Researcher: The target is an Apple domain of human coagulation factor XI, a blood-clotting protein. The site is a patch of strands and adjoining loops, and the binder is a nanobody.

Target sequence: CHSSFYHDTDFLGEELDIVAAKSHEACQKLCTNAVRCQFFTYTPAQASCNEGKGKCYLKLSSNGSPTKILHGRGGISGYTLRLC

Starting nanobody: EVQLVESGGGLVQPGGSLRLSCAASGFKFSDRAMSWVRQAPGKGLEWIGRIFISGRTYYNPSLKSLVTISRDNSKNTLYLQMNSLRAEDTATYYCARVDENSISDAGDLGAFDYWGQGTTVTVSS

The two are predicted to dock like this:
């Protein structure tokens, strides 16, 4: 069970959806509630963008793990809690 | 082997409509985000839009009023509906598959790992 948040980390994978979220915790909840979502990357809002909401990138892969992990872009990533 | 085969191009009068198809094979179509891209003669590539696995679509703002992207996972087919066509919409239209290692930022045009051969649309009065 991977309940941790991975700061300054982008999890890459197949693009399920992009939705608005107020926080990385909300993004994890959205991924957990979307049956096909396995992991996510949350990008926080800048003050002038998206009315204070960040973007929640919902993703999947063939084995449930990111296909590539990047650092240095300011994202916050994590996994679905469905398997917890 | 991955194959993407576009069809439905041809000659159309200004103001007309056209639906392009992209037949996909060699991969699990329902597990992949897909995109349409076009290239007018003598011009660079212009991104049209992306359709996510969920079916949600995201369009180039300059083309949003002219196009609709859809998919039929039971037929492994991606569609591009174009309306109110103009001479400047003359281009080769490509179906492309989004790379699993793509960065999910808005406007990422270079994130495609496989492209079709293209289908040519000519809008002429």
């Amino acid at each position: 069970c991977h309940s941790s948040f991975y700061h300054d980390t982008d999890f890459l994978g197949e693009e399920l959806d992009i939705v608005a979220a107020k926080s990385h915790e909300a993004c994890q909840k959205l991924c957990t509630n979307a049956v096909r979502c396995q992991f996510f990357t949350y990008t926080p809002a800048q003050a002038s963008c998206n009315e204070g909401k960040g973007k929640c990138y919902l993703k999947l892969s063939s084995n449930g793990s990111p296909t590539k992990i990047l650092h240095g872009r300011g994202g916050i990533s994590g996994y679905t809690l469905r398997l917890c | 082997e991955v194959q993407l085969v576009e069809s439905g191009g041809g000659l159309v009068q200004p103001g007309g409509s056209l639906r392009l198809s992209c037949a996909a094979s060699g991969f699990k179509f329902s597990d992949r985000a897909m995109s349409w891209v076009r290239q007018a003669p003598g011009k660079g590539l212009e991104w049209i839009g992306r359709i996510f696995i969920s079916g949600r679509t995201y369009y180039n703002p300059s083309l949003k009023s002219l196009v609709t992207i859809s998919r039929d996972n039971s037929k492994n087919t991606l569609y591009l509906q174009m309306n109110s066509l103009r001479a400047e919409d003359t281009a080769t239209y490509y179906c492309a598959r989004v790379d699993e290692n793509s960065i999910s930022d808005a406007g990422d045009l270079g994130a495609f790992d496989y492209w079709g051969q293209g289908t040519t649309v000519t809008v002429s009065s």

How do they meet?

Modeller: The nanobody's CDR2 pairs with the target's acidic strand from Glu14 to Ile18, CDR1 reaches target Glu14 and Arg36, and CDR3 lies near target Gly13, Thr67 and Arg73. Numbering is sequential along each chain, with no antibody scheme. All structures and outcomes here are computed, not measured in experiments.

Researcher: What does K28T+D99S do?

Modeller: Predicted binding is improved, and this mutant becomes the running best. Neither position, in CDR1 and CDR3 respectively, steadily touches the target before or after. Binder Phe52 gains packing against target Leu16, while binder Ser30 loses a hydrogen bond to target Arg36, so the contacts offer no clear explanation.

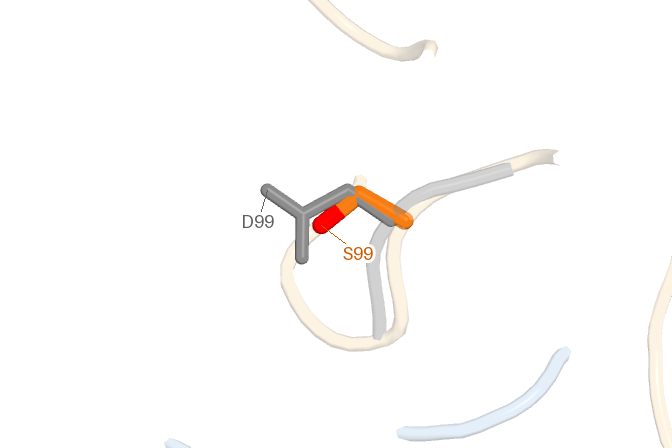
D99S is shown with no target residue near enough to draw; close-ups colour old side chains gray, new ones orange and target residues blue. In every panel, a dashed line is a polar contact in that particular model; a bond that most other predictions lack is treated as absent in the text.

Researcher: And adding T57P+S104G?

Modeller: Predicted affinity rises, and both replacements are kept. In CDR3, Ser104 hydrogen-bonds to target Glu15 and rests against target Tyr57; glycine gives up the packing and reaches Glu15 through its backbone. Binder position 57 makes no lasting contact either way. Proline's stiffness or glycine's freedom may suit the loops, but their effects cannot be separated.

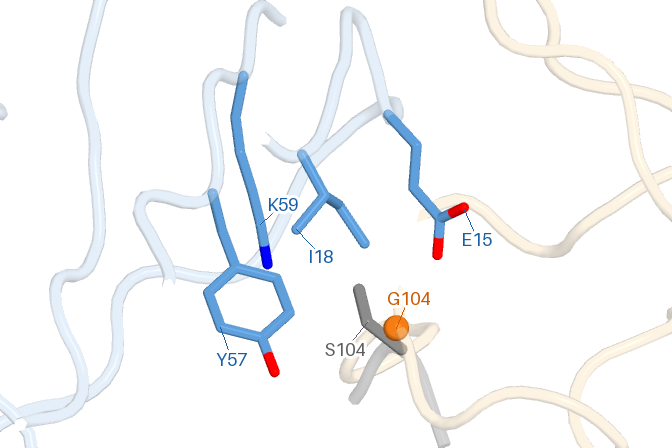
S104G is shown with target Glu15, Ile18, Tyr57 and Lys59.

Researcher: What about S102A+I103F in CDR3?

Modeller: It is predicted to bind worse and is dropped. Alanine lacks the hydroxyl that bonds to target Glu15, and its backbone bonds to target Lys59 instead. Phenylalanine keeps isoleucine's current contact with target Leu12 and adds Asp10. Either the lost hydroxyl or the bulky ring could be responsible.

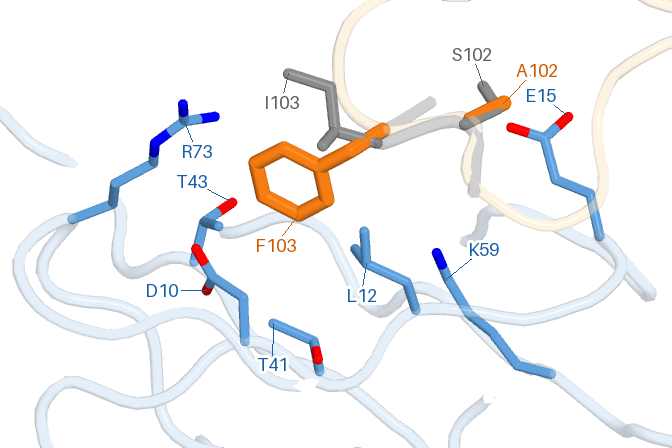
S102A+I103F is shown with target Asp10, Leu12, Glu15 and Lys59.

Researcher: How does R32L+I53G fare?

Modeller: Predicted affinity falls sharply, and the nanobody cannot be placed reliably. In the running best, binder Arg32 forms a salt bridge with target Glu14, while binder Ile53 nestles against target Glu14, Glu15, Leu16 and Leu60 and pairs backbones with the strand. Removing a charge and a hydrophobic anchor together probably costs too much.

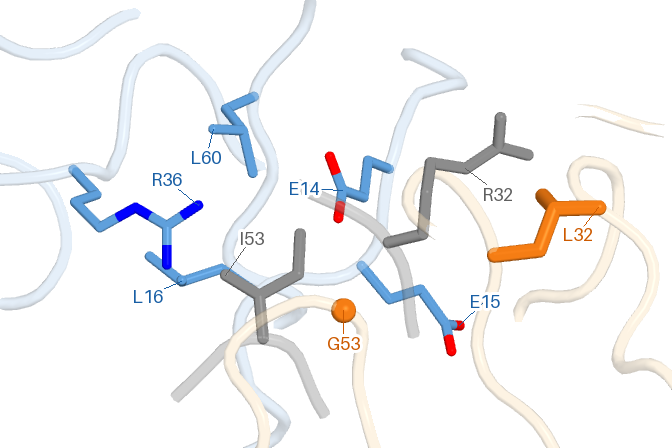
R32L+I53G is shown with target Glu14, Glu15, Leu16 and Leu60.

Researcher: What does I103P do?

Modeller: It comes out slightly behind in the prediction and is set aside. Isoleucine packs against target Leu12, whereas proline only grazes that area. A new salt bridge from binder Asp105 to target Lys55 apparently does not compensate.

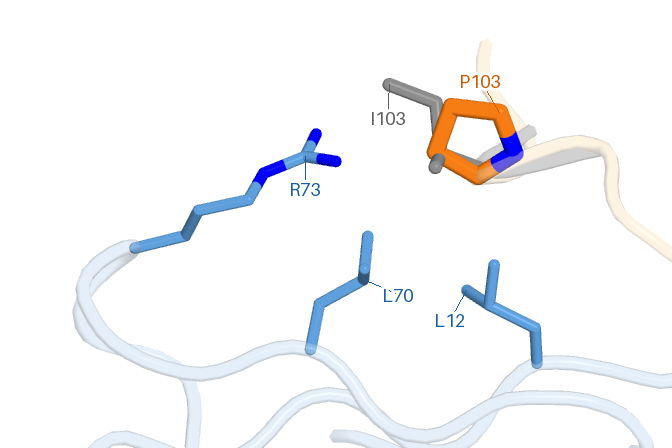
I103P is shown with target Leu12, Leu70 and Arg73.

Researcher: And I53E+S54M in CDR2?

Modeller: Predicted binding is greatly reduced, with no trustworthy placement. The original Ser54 hydrogen-bonds to the target's Leu16 backbone and to Asp17. Methionine has no hydroxyl and needs more room, while glutamate swaps Ile53's hydrophobic side chain for a negative charge beside an acidic strand. Either could upset the pairing.

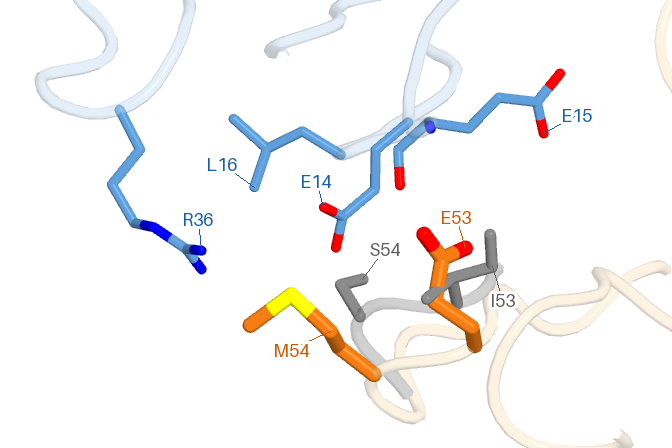
I53E+S54M is shown with the old binder laid onto the new pose, near target Glu14, Glu15, Leu16 and Arg36.

Researcher: What happens with R56H+S102N?

Modeller: Predicted binding is essentially unchanged, so the running best stays. Histidine trades arginine's salt bridge with target Asp17 for a hydrogen bond, and asparagine preserves serine's bond to target Glu15. Polar substitutes seem adequate here.

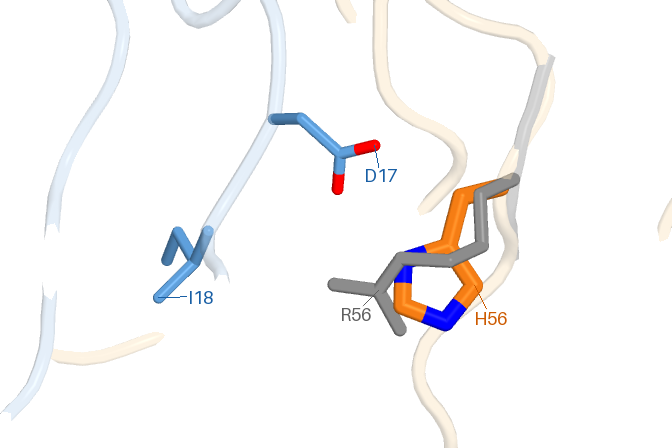
R56H is shown with target Asp17 and Ile18.

Researcher: And F52W+S54Q?

Modeller: This mutant is predicted to bind far worse, and its position on the target is uncertain. Binder Phe52 normally lies along target Glu15 to Ile18, with binder Ser54 bonded alongside. Both replacements are larger and may crowd the closely paired backbones.

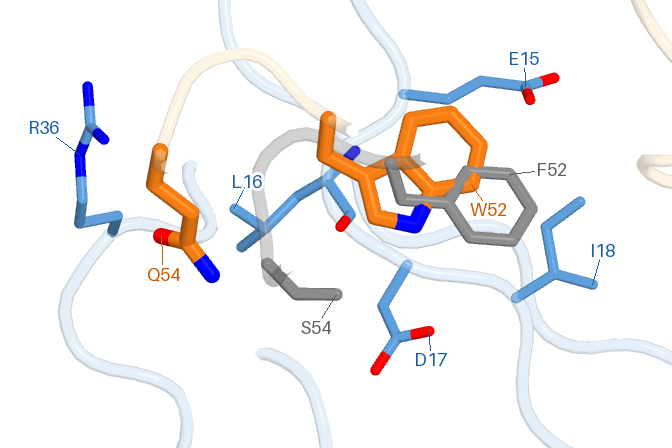
F52W+S54Q is shown with target Glu15, Leu16, Asp17 and Ile18.

Researcher: What about R32K in CDR1?

Modeller: Predicted affinity is higher, making this the running best. Like arginine, lysine packs against target Glu14 and forms a salt bridge with it. Its smaller charged tip may fit better, though the contacts show no difference.

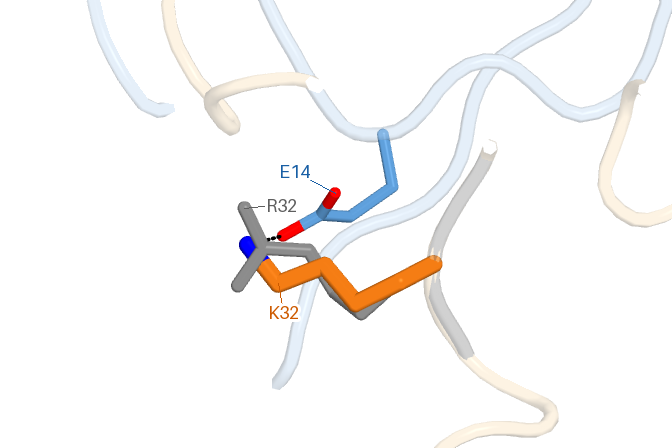
R32K is shown with target Glu14.

Researcher: How does I103P behave on that background?

Modeller: It comes out about level in the prediction and is not adopted. Isoleucine here rests against target Leu70 and Arg73, while proline merely brushes the surface. A salt bridge from binder Asp105 to target Arg73 may offset the loss.

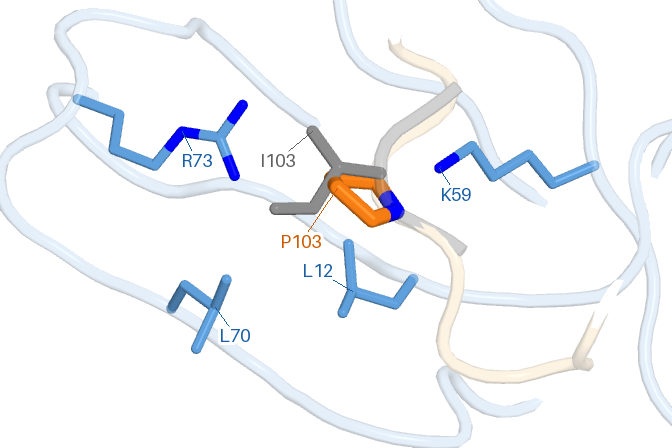
I103P is shown with target Leu12, Lys59, Leu70 and Arg73.

Researcher: And E100Y in CDR3?

Modeller: Predicted affinity is much lower. Despite the like charge of nearby target Glu14, binder Glu100 packs against it and makes backbone hydrogen bonds to target Gly13 and Thr67. Tyrosine abandons these for target Leu12, and binder Asn101 and Ser102 lose their original hydrogen bonds. The ring seems to rearrange the loop.

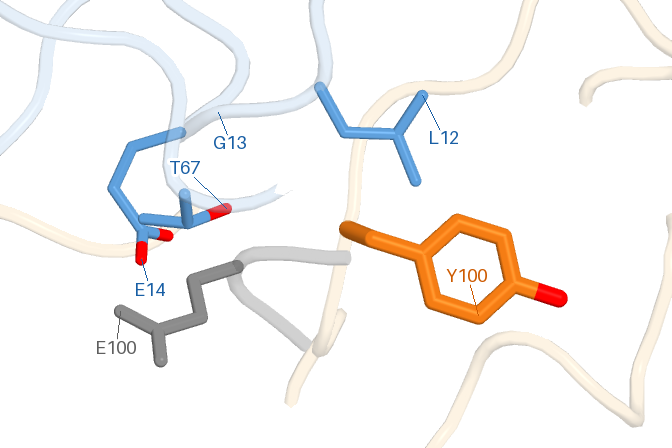
E100Y is shown with target Leu12, Gly13, Glu14 and Thr67.

Researcher: What about E100K+I103P?

Modeller: Predicted affinity hardly moves, so neither is kept. Lysine retains glutamate's backbone bonds and packing, while proline touches target Arg73. Since I103P alone is also neutral, fit at position 100 appears to matter more than charge.

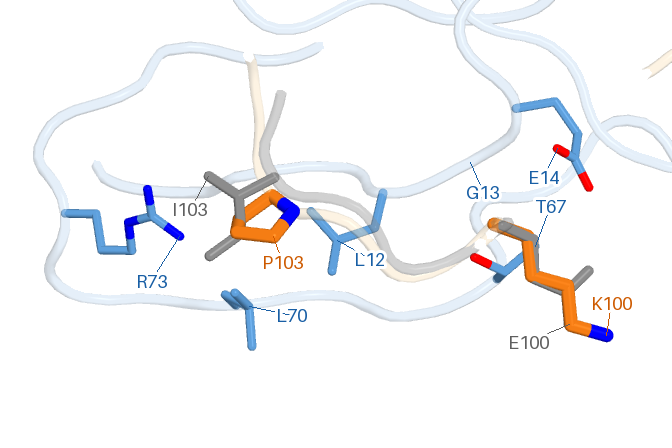
E100K+I103P is shown with target Gly13, Glu14, Thr67 and Arg73.

Researcher: What does A33S do in CDR1?

Modeller: It is predicted to bind about as well, and alanine stays. Serine turns a faint contact with target Glu15 into a hydrogen bond, but binder Ile103 loses its packing, perhaps cancelling any benefit.

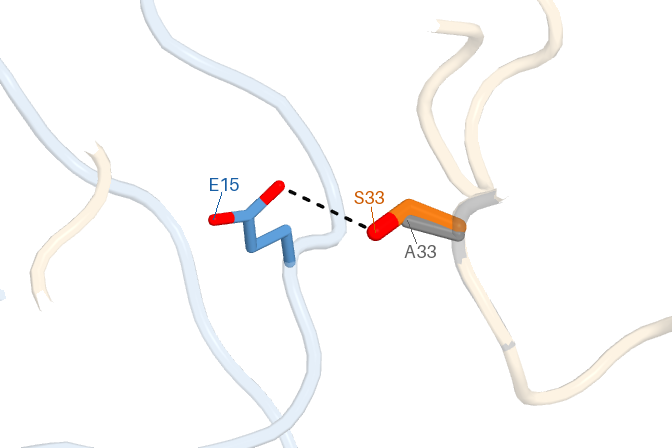
A33S is shown with target Glu15.

Researcher: And D31N+R56S?

Modeller: Predicted binding is roughly unchanged, and the running best stands. The salt bridges from binder Asp31 to target Arg36 and from binder Arg56 to target Asp17 both become hydrogen bonds. Neither charge looks essential while a polar contact survives.

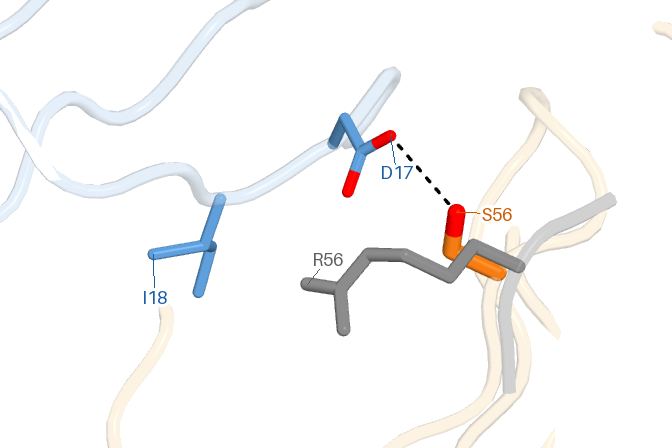
R56S is shown with target Asp17 and Ile18.

Researcher: How does I53V fare?

Modeller: The prediction is close to a tie, so isoleucine remains. Valine loses packing against target Glu14 and the backbone bond to Leu16, but still sits against Glu15, Leu16 and Leu60. A smaller branched hydrophobe apparently suffices.

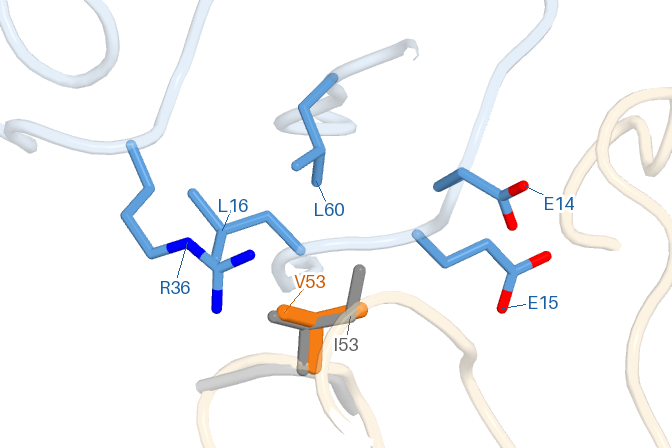
I53V is shown with target Glu14, Glu15, Leu16 and Leu60.

Researcher: What about F52V+D105Y?

Modeller: Predicted affinity falls, and the pair is discarded. Valine cannot match phenylalanine's reach to target Ile18, and binder Ile53 loses its backbone bond to target Leu16. Binder Asp105 only skims target Arg73, and tyrosine finds no stable partner. A loosened CDR2 is plausible, though neither replacement is isolated.

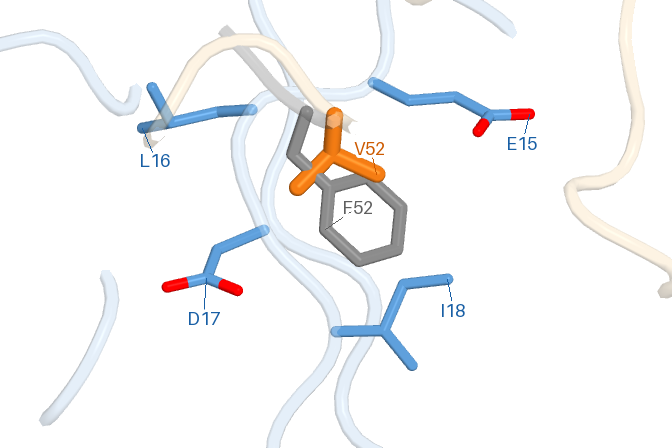
F52V is shown with target Glu15, Leu16, Asp17 and Ile18.

Researcher: And D31E+R50V?

Modeller: It comes out far behind in the prediction. Binder position 31 loses its salt bridge to target Arg36, and valine removes Arg50's bridge to target Glu15. Binder Ser102 also lets go of Glu15. Because the D31N mutant tolerates losing the first bridge, Arg50 is the likelier cause, though that is unproven.

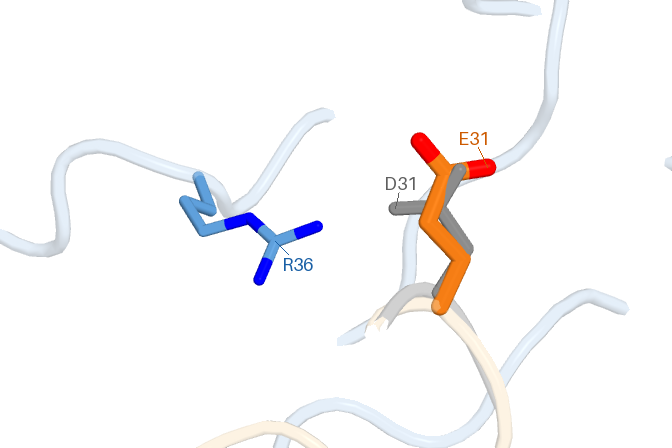
D31E is shown with target Arg36.

Researcher: What happens with Y58D+I103P?

Modeller: Predicted binding is slightly improved, and both join the running best. Proline keeps contact with target Arg73 but not Leu70, and binder Asp105 forms a salt bridge with that arginine. Position 58 in CDR2 has no steady contact before or after. As I103P alone is neutral, Asp58 or the combination seems responsible, for reasons the contacts do not reveal.

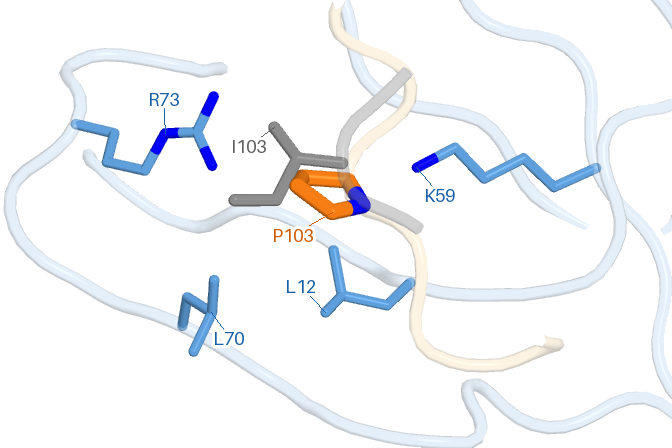
I103P is shown with target Leu12, Lys59, Leu70 and Arg73.

Researcher: And P103D+G104M?

Modeller: Predicted affinity is slightly lower, so neither is retained. Binder Asp103 forms a salt bridge with target Arg73 as binder Asp105 loses its own. Methionine packs against target Glu15, Ile18, Tyr57 and Lys59, where glycine makes little contact. The bridge may simply be exchanged, and the extra packing may not repay the loss of glycine's flexibility.

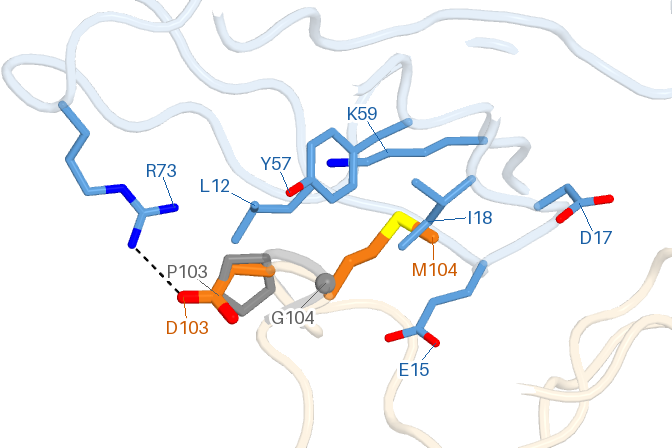
P103D+G104M is shown with target Glu15, Ile18, Tyr57, Lys59 and Arg73.

Researcher: Which design is best overall?

Modeller: The one carrying K28T+R32K+T57P+Y58D+D99S+I103P+S104G. It is predicted to bind far better than the starting nanobody, with a confidently modelled interface.

Its sequence is: EVQLVESGGGLVQPGGSLRLSCAASGFTFSDKAMSWVRQAPGKGLEWIGRIFISGRPDYNPSLKSLVTISRDNSKNTLYLQMNSLRAEDTATYYCARVSENSPGDAGDLGAFDYWGQGTTVTVSS

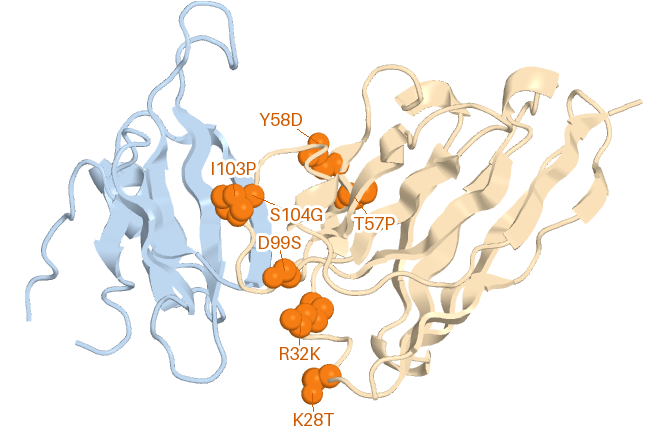
The whole final complex shows the target in pale blue, the binder in pale orange and side chains that differ from the start as orange spheres.

Researcher: What does this target want from a binder?

Modeller: The predictions favor a CDR2 paired closely with the target's Glu14 to Ile18 strand, using phenylalanine at 52, a branched hydrophobe at 53 and a small hydrogen-bonding serine at 54. They also favor positive partners for the strand's acids: binder Lys32 for target Glu14, and binder Arg50 for target Glu15. Binder positions 31 and 56 accept neutral polar side chains.

In CDR3, they favor glutamate or lysine at 100, preserving the backbone bonds to target Gly13 and Thr67, and a polar residue at 102 facing target Glu15. The best design follows these with Pro103, Gly104 and Asp105, with the proline and aspartate meeting target Arg73.

The changes to avoid are tyrosine at 100, extra bulk at 52 and 54, valine at 52, glycine or an acid at 53, and loss of the positive charges at 32 and 50. Only the first of these is seen alone; the others are inferred from paired replacements.